The target was the co-chaperone DjlA N-terminal domain-containing protein from Spirosoma.

Target sequence: MAVQDLYMGLGALAYAVAKADGQLHSAESRAIRELLEAEPFGDVARCAFTLKEFHNDSPEEAYQFALRYFEANKRFLDRQRKFHFLRIAHTIADSHNDISDCERALLDRLKADLETL

Starting minibinder sequence: GMSVEEIVNKNVNEKIKELYSFLFNEYSKKMKENARSEFFKQLSDLIEVALEFRDSKDPEEKKKYYEEFLKKYDEFMEFIKKNKKKKGEENQ

Modelled complex:
């Protein structure tokens, strides 16, 4: 259990948001991988994202995966990191021009779930 | 029976599944700590080639990505072999 394991969760979360309305196109996928690479453990996050993409997990499966990693490593998931991860999720949702109802529901859920950790 | 495309798809899928299992079950026990960045780079690159293979519609492109996948897979397996912890270091 280490801080980089939070970034396995971040990668899965990024996938859940990106896949929330059903499809994840190659250009979107490349942009998200680049966004994740900018993070401190971006290599870990990118790997988690691409694994979920390859296995074509449902958004819900990926979201639950992310929560399990956040819960298991919550001692490293302080308020600043929670806010930062929520910001990343919003950035991914915004890349679709308009945030869909599915993405907004997921982002609202994420905020609530992070607050209870 | 199974088409050639179905057979090669299964091979790619099984290899990625094995590596996913290795990442979660064996990586921390078996791999040297200083190999982390290269491990994740090679794994990510390999998965990305697998994605290009799966998404390609043109048979010539699909064959090219499959051959690239096999090459990168072999390179990654060799990397893993060369960067495993020695006996006695496995519990780090």
């Amino acid at each position: 259990m280490a801080v980089q394991d939070l970034y396995m969760g971040l990668g899965a979360l990024a996938y859940a948001v990106a896949k929330a309305d059903g499809q994840l196109h190659s250009a979107e996928s490349r942009a998200i991988r680049e966004l994740l690479e900018a993070e401190p453990f971006g290599d870990v996050a990118r790997c988690a994202f691409t694994l979920k993409e390859f296995h074509n997990d449902s958004p819900e499966e990926a979201y639950q995966f992310a929560l399990r990693y956040f819960e298991a490593n919550k001692r490293f998931l302080d308020r600043q990191r929670k806010f930062h991860f929520l910001r990343i999720a919003h950035t991914i949702a915004d890349s679709h021009n308009d945030i869909s109802d599915c993405e907004r529901a997921l982002l609202d859920r994420l905020k609530a779930d992070l607050e209870t950790l | 029976g199974m088409s050639v495309e179905e057979i090669v798809n299964k091979n790619v899928n099984e290899k990625i599944k094995e590596l996913y299992s290795f990442l979660f079950n064996e990586y921390s026990k078996k791999m040297k700590e200083n190999a982390r960045s290269e491990f994740f780079k090679q794994l990510s690159d390999l998965i990305e080639v697998a994605l290009e293979f799966r998404d390609s519609k043109d048979p010539e492109e699909k064959k090219k990505y499959y051959e690239e996948f096999l090459k990168k897979y072999d390179e990654f397996m060799e990397f893993i072999k060369k960067n495993k912890k020695k006996k006695g270091e496995e519990n780090q």

All structures and all effects of sequence changes described here were inferred by computation, and none was measured.

The first candidate changed the binder's tyrosine 20 to histidine, leucine 23 to arginine, phenylalanine 40 to aspartate and glutamate 48 to aspartate. It was a poorer predicted binder than the starting design, which remained the incumbent. Originally, Tyr20 lay against the target's Leu51 and hydrogen-bonded to its Lys52, while Leu23 grazed its Cys47 and Leu51. Phe40 covered target Asp43, Val44 and Cys47, and Glu48 formed salt bridges with target Arg33 and Arg46. The candidate could not be placed reliably, and no single edit could be blamed.

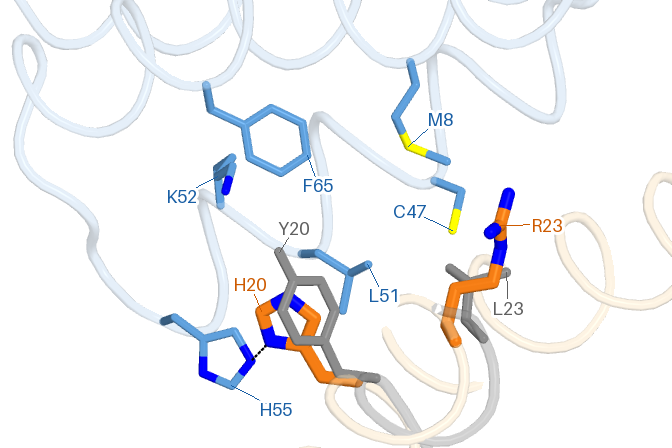
Tyrosine 20 to histidine and leucine 23 to arginine near target Leu51 and Lys52, with old side chains gray, new ones orange and target residues blue. These views use one predicted model apiece and draw its polar contacts as dashes; the text follows the consensus of the predictions, so the two can differ.

Changing asparagine 13 to valine, in the binder's first helix, gave neither a better nor a poorer predicted binder. Valine packed against the target's Phe54, which asparagine had only brushed, but the closer contact brought no evident gain and was not kept.

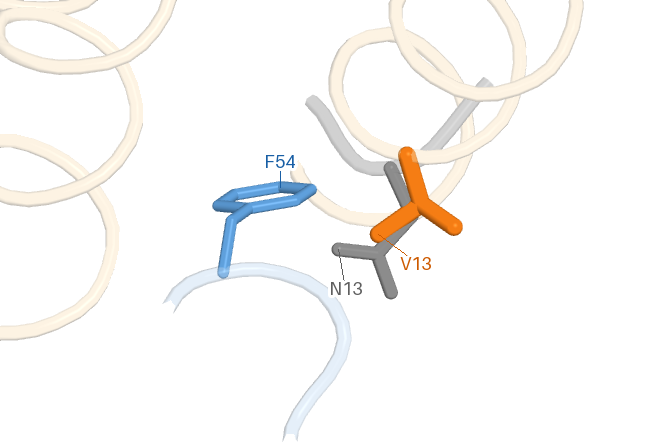
Asparagine 13 to valine beside target Phe54.

The next candidate combined asparagine 13 to glutamine, arginine 36 to tryptophan, isoleucine 47 to lysine and glutamate 48 to glutamine. It was a far poorer predicted binder, with no dependable pose. The edits removed the charges that paired Arg36 with target Asp43 and Glu48 with target Arg33 and Arg46. They also put a charge where Ile47 had rested on target Thr50 and Leu51. Any of these could have contributed.

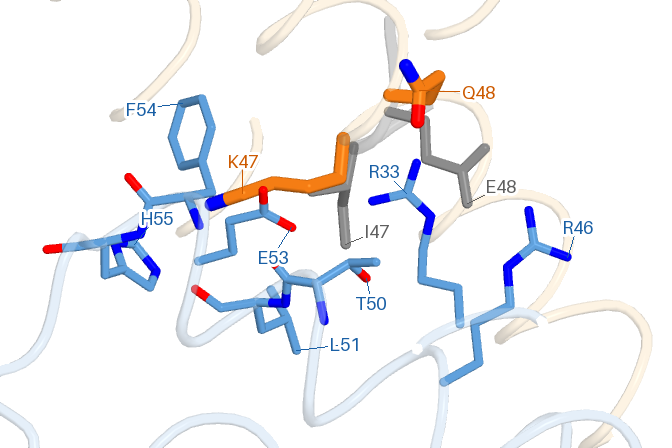
Glutamate 48 to glutamine and isoleucine 47 to lysine, laid onto the earlier design's pose near target Arg33, Arg46, Thr50 and Leu51.

Phenylalanine 40 to isoleucine, in the second helix, produced a poorer predicted binder. Isoleucine still met the target's Val44 and Cys47 but no longer its Asp43, suggesting that it covered less surface than the ring. Elsewhere, binder Glu52 gained a salt bridge with target Arg30, while Tyr20 lost its bond to target Lys52 and Phe24 its contact with target Phe65.

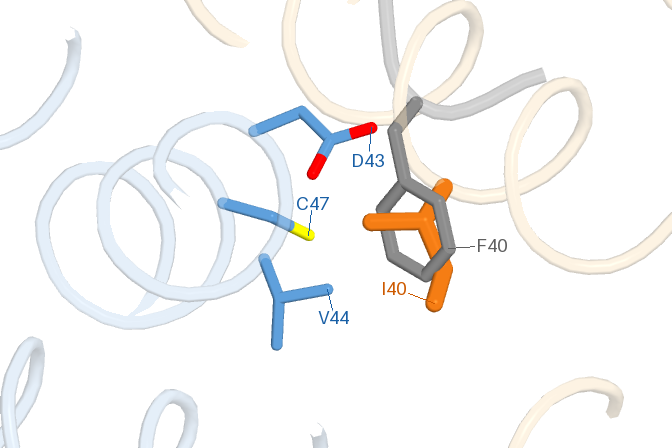
Phenylalanine 40 to isoleucine against target Asp43, Val44 and Cys47.

With serine 44 changed to isoleucine, the candidate was a comparable predicted binder and was set aside. The larger side chain pressed on target Asp43, Arg46 and Cys47, which serine had scarcely reached. Nonpolar bulk perhaps offered little beside two charged residues.

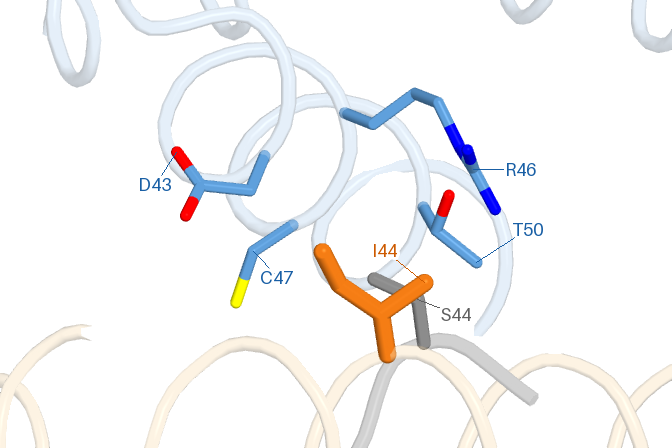
Serine 44 to isoleucine near target Asp43, Arg46 and Cys47.

Arginine 36 to glutamate likewise yielded an equivalent predicted binder, and the incumbent stood. The salt bridge to target Asp43 gave way to packing and a hydrogen bond with target Gln4. Binder Ser44 gained contacts with target Arg46 and the Cys47 backbone, and Glu48 with target Thr50, although Tyr20 lost its bond to Lys52. These gains may have offset the missing ion pair.

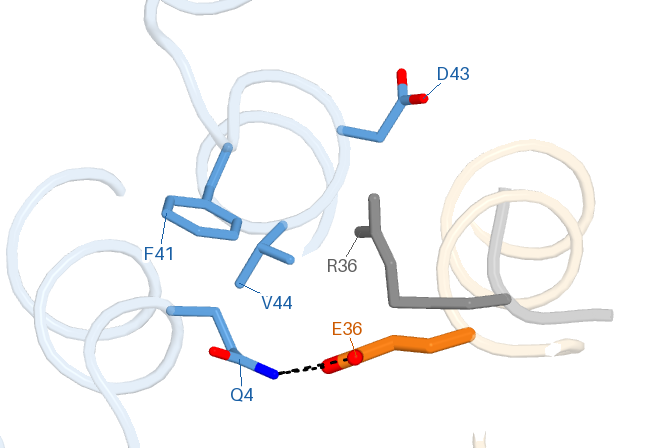
Arginine 36 to glutamate near target Gln4 and Asp43.

A candidate carrying leucine 23 to tyrosine was about as good a predicted binder as the incumbent and did not replace it. Light contact with target Cys47 and Leu51 became equally light contact with target Asp5 and Met8. Binder Ser37 gained a hydrogen bond to target Asp43. The Tyr20 bond to target Lys52 and the Phe24 contact with target Phe65 both disappeared, suggesting that neither was essential.

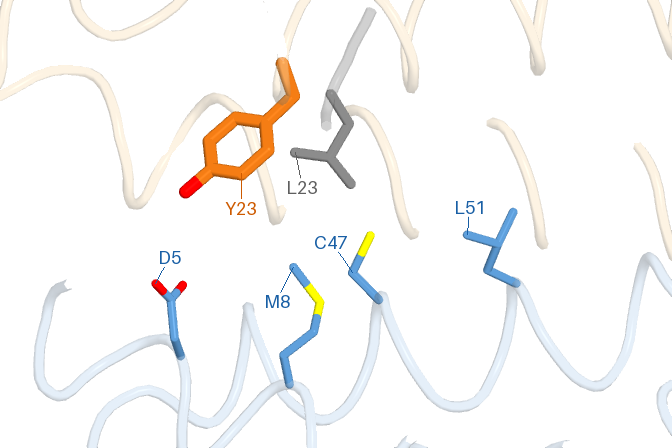
Leucine 23 to tyrosine among target Asp5, Met8, Cys47 and Leu51.

Asparagine 13 to threonine, phenylalanine 40 to isoleucine, aspartate 45 to serine and alanine 50 to glycine together made a poorer predicted binder, whose placement was uncertain. Asp45 had only skimmed the target's Arg46, whereas Ala50 had sat against its Phe54. Glycine removed that methyl group and tends to destabilize helices, but the edit at position 40 had already been unfavorable alone and might have sufficed.

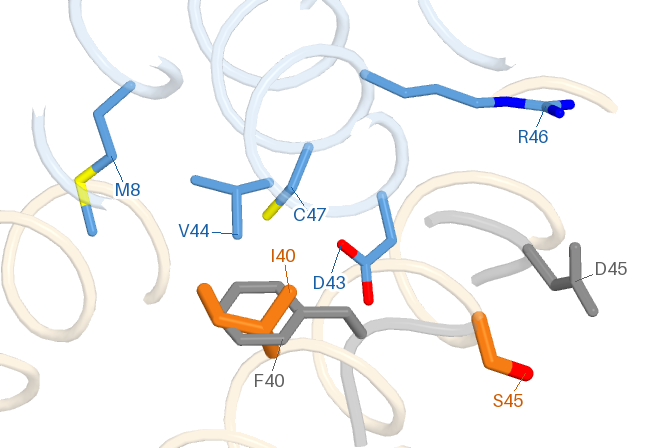
Phenylalanine 40 to isoleucine and aspartate 45 to serine near target Asp43, Val44, Arg46 and Cys47.

Changing phenylalanine 40 to arginine gave a poorer predicted binder. No trustworthy pose emerged to show whether arginine could pair with target Asp43. A flexible, charged side chain was probably a poor substitute for the ring over target Val44 and Cys47.

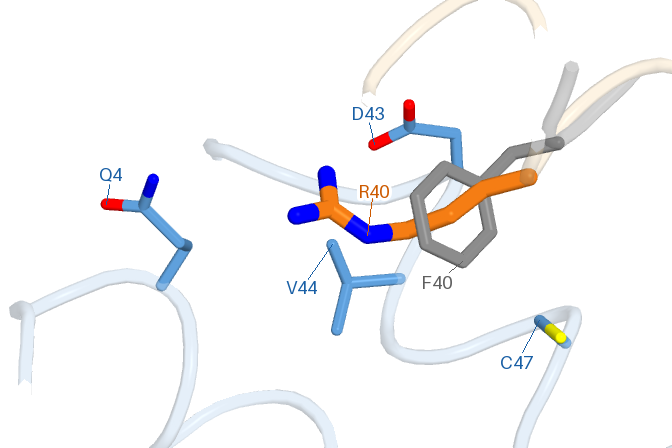
Phenylalanine 40 to arginine near target Asp43, Val44 and Cys47.

Alanine 50 to valine resulted in a poorer predicted binder, also without a settled pose. Alanine had packed directly on the target's Phe54, so a branched side chain may have crowded that ring or suited the helix less well.

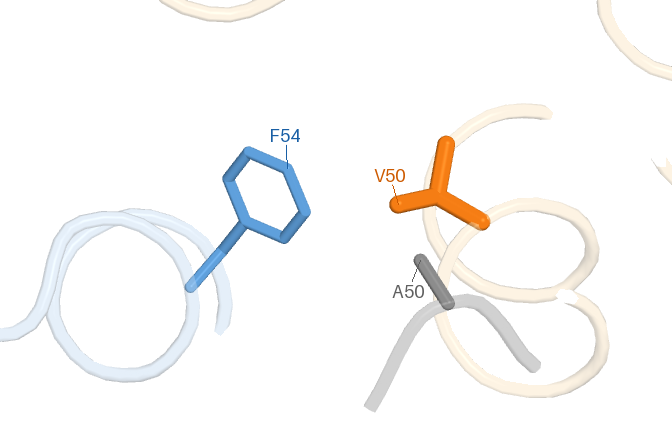
Alanine 50 to valine beside target Phe54.

The candidate with phenylalanine 40 changed to valine was a poorer predicted binder, and its position on the target was unresolved. Valine preserved nonpolar character, so the patch at target Asp43, Val44 and Cys47 appeared to need the ring's size or shape as well.

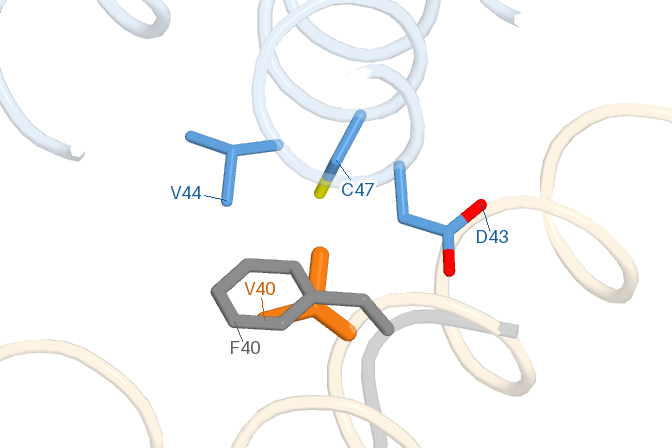
Phenylalanine 40 to valine against target Asp43, Val44 and Cys47.

Isoleucine 47 to valine, in the second helix, made a better predicted binder, which became the incumbent. Valine retained the packing on target Thr50 and Leu51 and added contact with target Phe54. Since the shorter side chain reached an additional residue, removing a methyl group may have let the helix settle more closely.

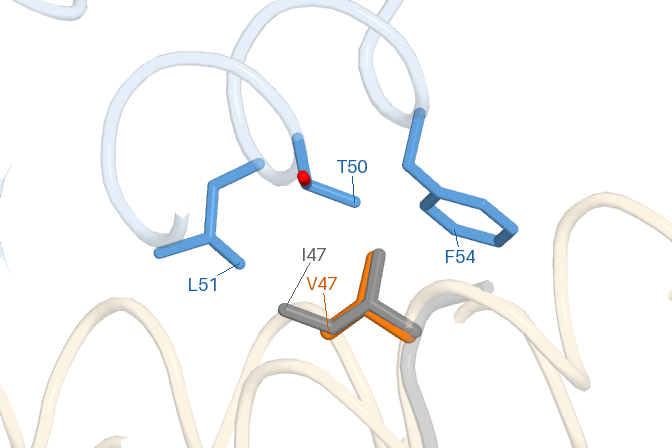
Isoleucine 47 to valine against target Thr50, Leu51 and Phe54.

On that background, tyrosine 20 to glutamate gave a far better predicted binder and was carried forward. In the incumbent, tyrosine had packed on target Leu51 and His55 and hydrogen-bonded to target Lys52. Glutamate kept both packing contacts but bonded to His55 instead, while binder Phe24 lost touch with target Tyr69. The carboxylate plausibly made a better partner for histidine, with the carbons behind it still covering leucine, although this exchange may not explain so large a gain.

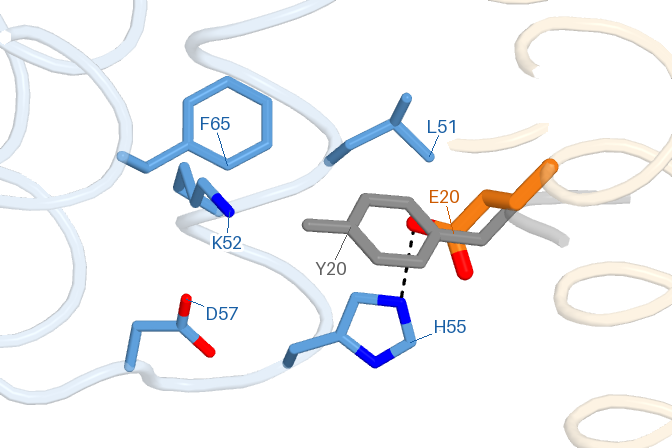
Tyrosine 20 to glutamate near target Leu51, Lys52 and His55.

Phenylalanine 40 to isoleucine, applied to this incumbent, again produced a poorer predicted binder. This time isoleucine touched target Asp43, Val44 and Cys47, just as the ring had. However, binder Arg36 left target Phe41 and Asp43 for a salt bridge with target Asp5, and Phe24 lost target Phe65. Reaching the same residues was apparently not enough, and the ring may also have helped to seat the surrounding interface.

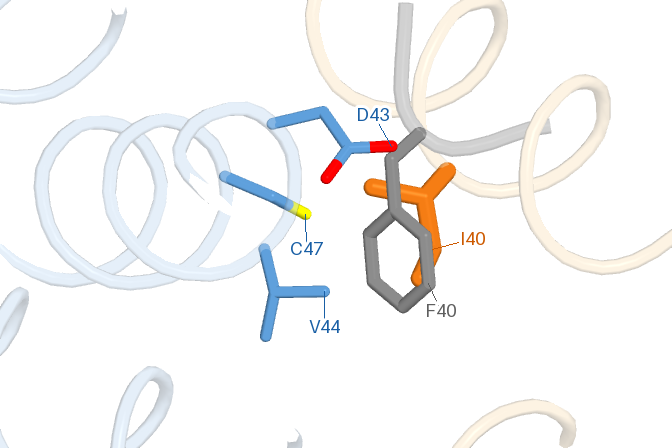
Phenylalanine 40 to isoleucine, retested against target Asp43, Val44 and Cys47.

Arginine 54 to glutamine left the candidate an essentially unchanged predicted binder, and it was not adopted. Arginine had hydrogen-bonded to the backbone of target Glu53 and Phe54. Glutamine kept the bond to Phe54 and also packed against that residue, so a neutral hydrogen-bond donor seemed sufficient.

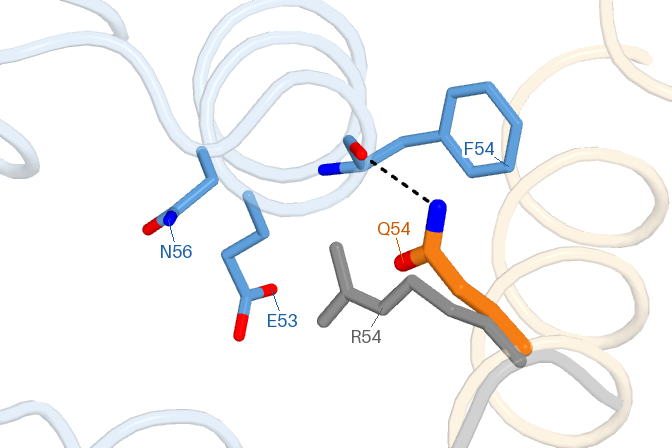
Arginine 54 to glutamine beside target Glu53 and Phe54.

Serine 44 to threonine gave a similar predicted binder, leaving the incumbent in place. Faint contacts with target Asp43, Arg46, Cys47 and Thr50 became firmer packing on Arg46 alone, while binder Glu48 stopped packing on target Arg33. As with isoleucine, extra bulk here brought no clear benefit.

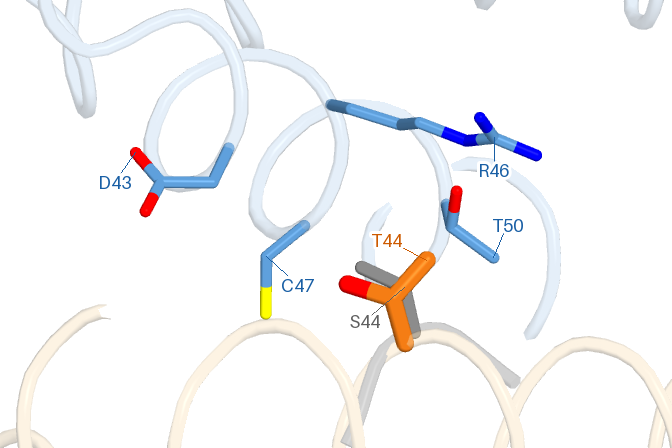
Serine 44 to threonine near target Asp43, Arg46, Cys47 and Thr50.

Another candidate joined isoleucine 7 to glutamate, phenylalanine 24 to leucine, leucine 51 to isoleucine and arginine 54 to glutamine. It was a better predicted binder and became the incumbent. Position 7 had no stable target contact before or after. Leu24 only grazed target Met8, Phe65 and Tyr69, whereas Phe24 had packed on Met8 and Phe65, and binder Leu23 now packed on Met8. Ile51 preserved the contacts with target Glu53 and Phe54, and Gln54 behaved as it had alone. Because that edit had been neutral by itself, the gain presumably involved the others, but none could be credited individually.

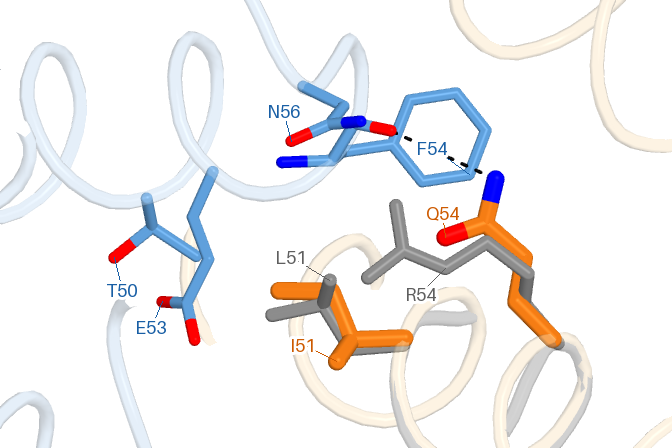
Leucine 51 to isoleucine and arginine 54 to glutamine near target Glu53 and Phe54.

This candidate was the best overall and a far better predicted binder than the starting design, with a confidently modelled interface. It carried Glu7, Glu20, Leu24, Val47, Ile51 and Gln54.

Final sequence: GMSVEEEVNKNVNEKIKELESFLLNEYSKKMKENARSEFFKQLSDLVEVAIEFQDSKDPEEKKKYYEEFLKKYDEFMEFIKKNKKKKGEENQ

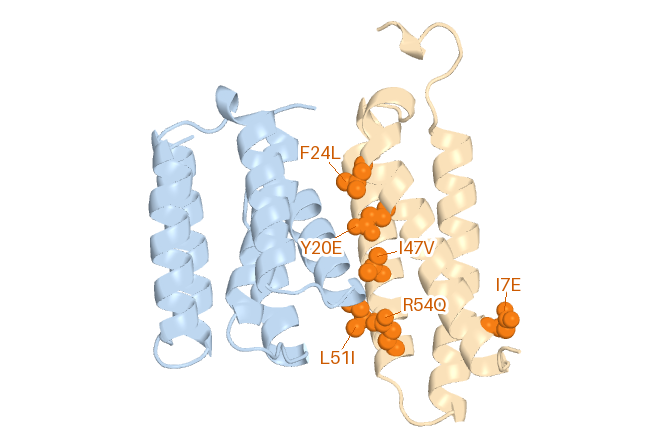
The final complex, with the target pale blue, the binder pale orange and side chains differing from the start shown as orange spheres.

The predictions favored a binder that enclosed the target's Phe54 with Val12, Ile16, Val47, Ala50 and Ile51, supported by a backbone hydrogen bond from glutamine or arginine at position 54. Compact side chains suited this cluster, with valine preferred to isoleucine at 47 and alanine to valine at 50. Position 20 favored glutamate, which lay on target Leu51 and bonded to His55. Position 40 favored phenylalanine over the target's Asp43, Val44 and Cys47 patch, with binder Leu43 alongside and Leu23 farther off on target Met8. Glu48 complemented target Arg33 and Arg46, though it was never tested alone, while Arg36 paired with target Asp43 but proved replaceable. The predictions argued against smaller aliphatic or charged residues at 40 and against added bulk at 50, and offered no reward for extra packing at 13 or 44.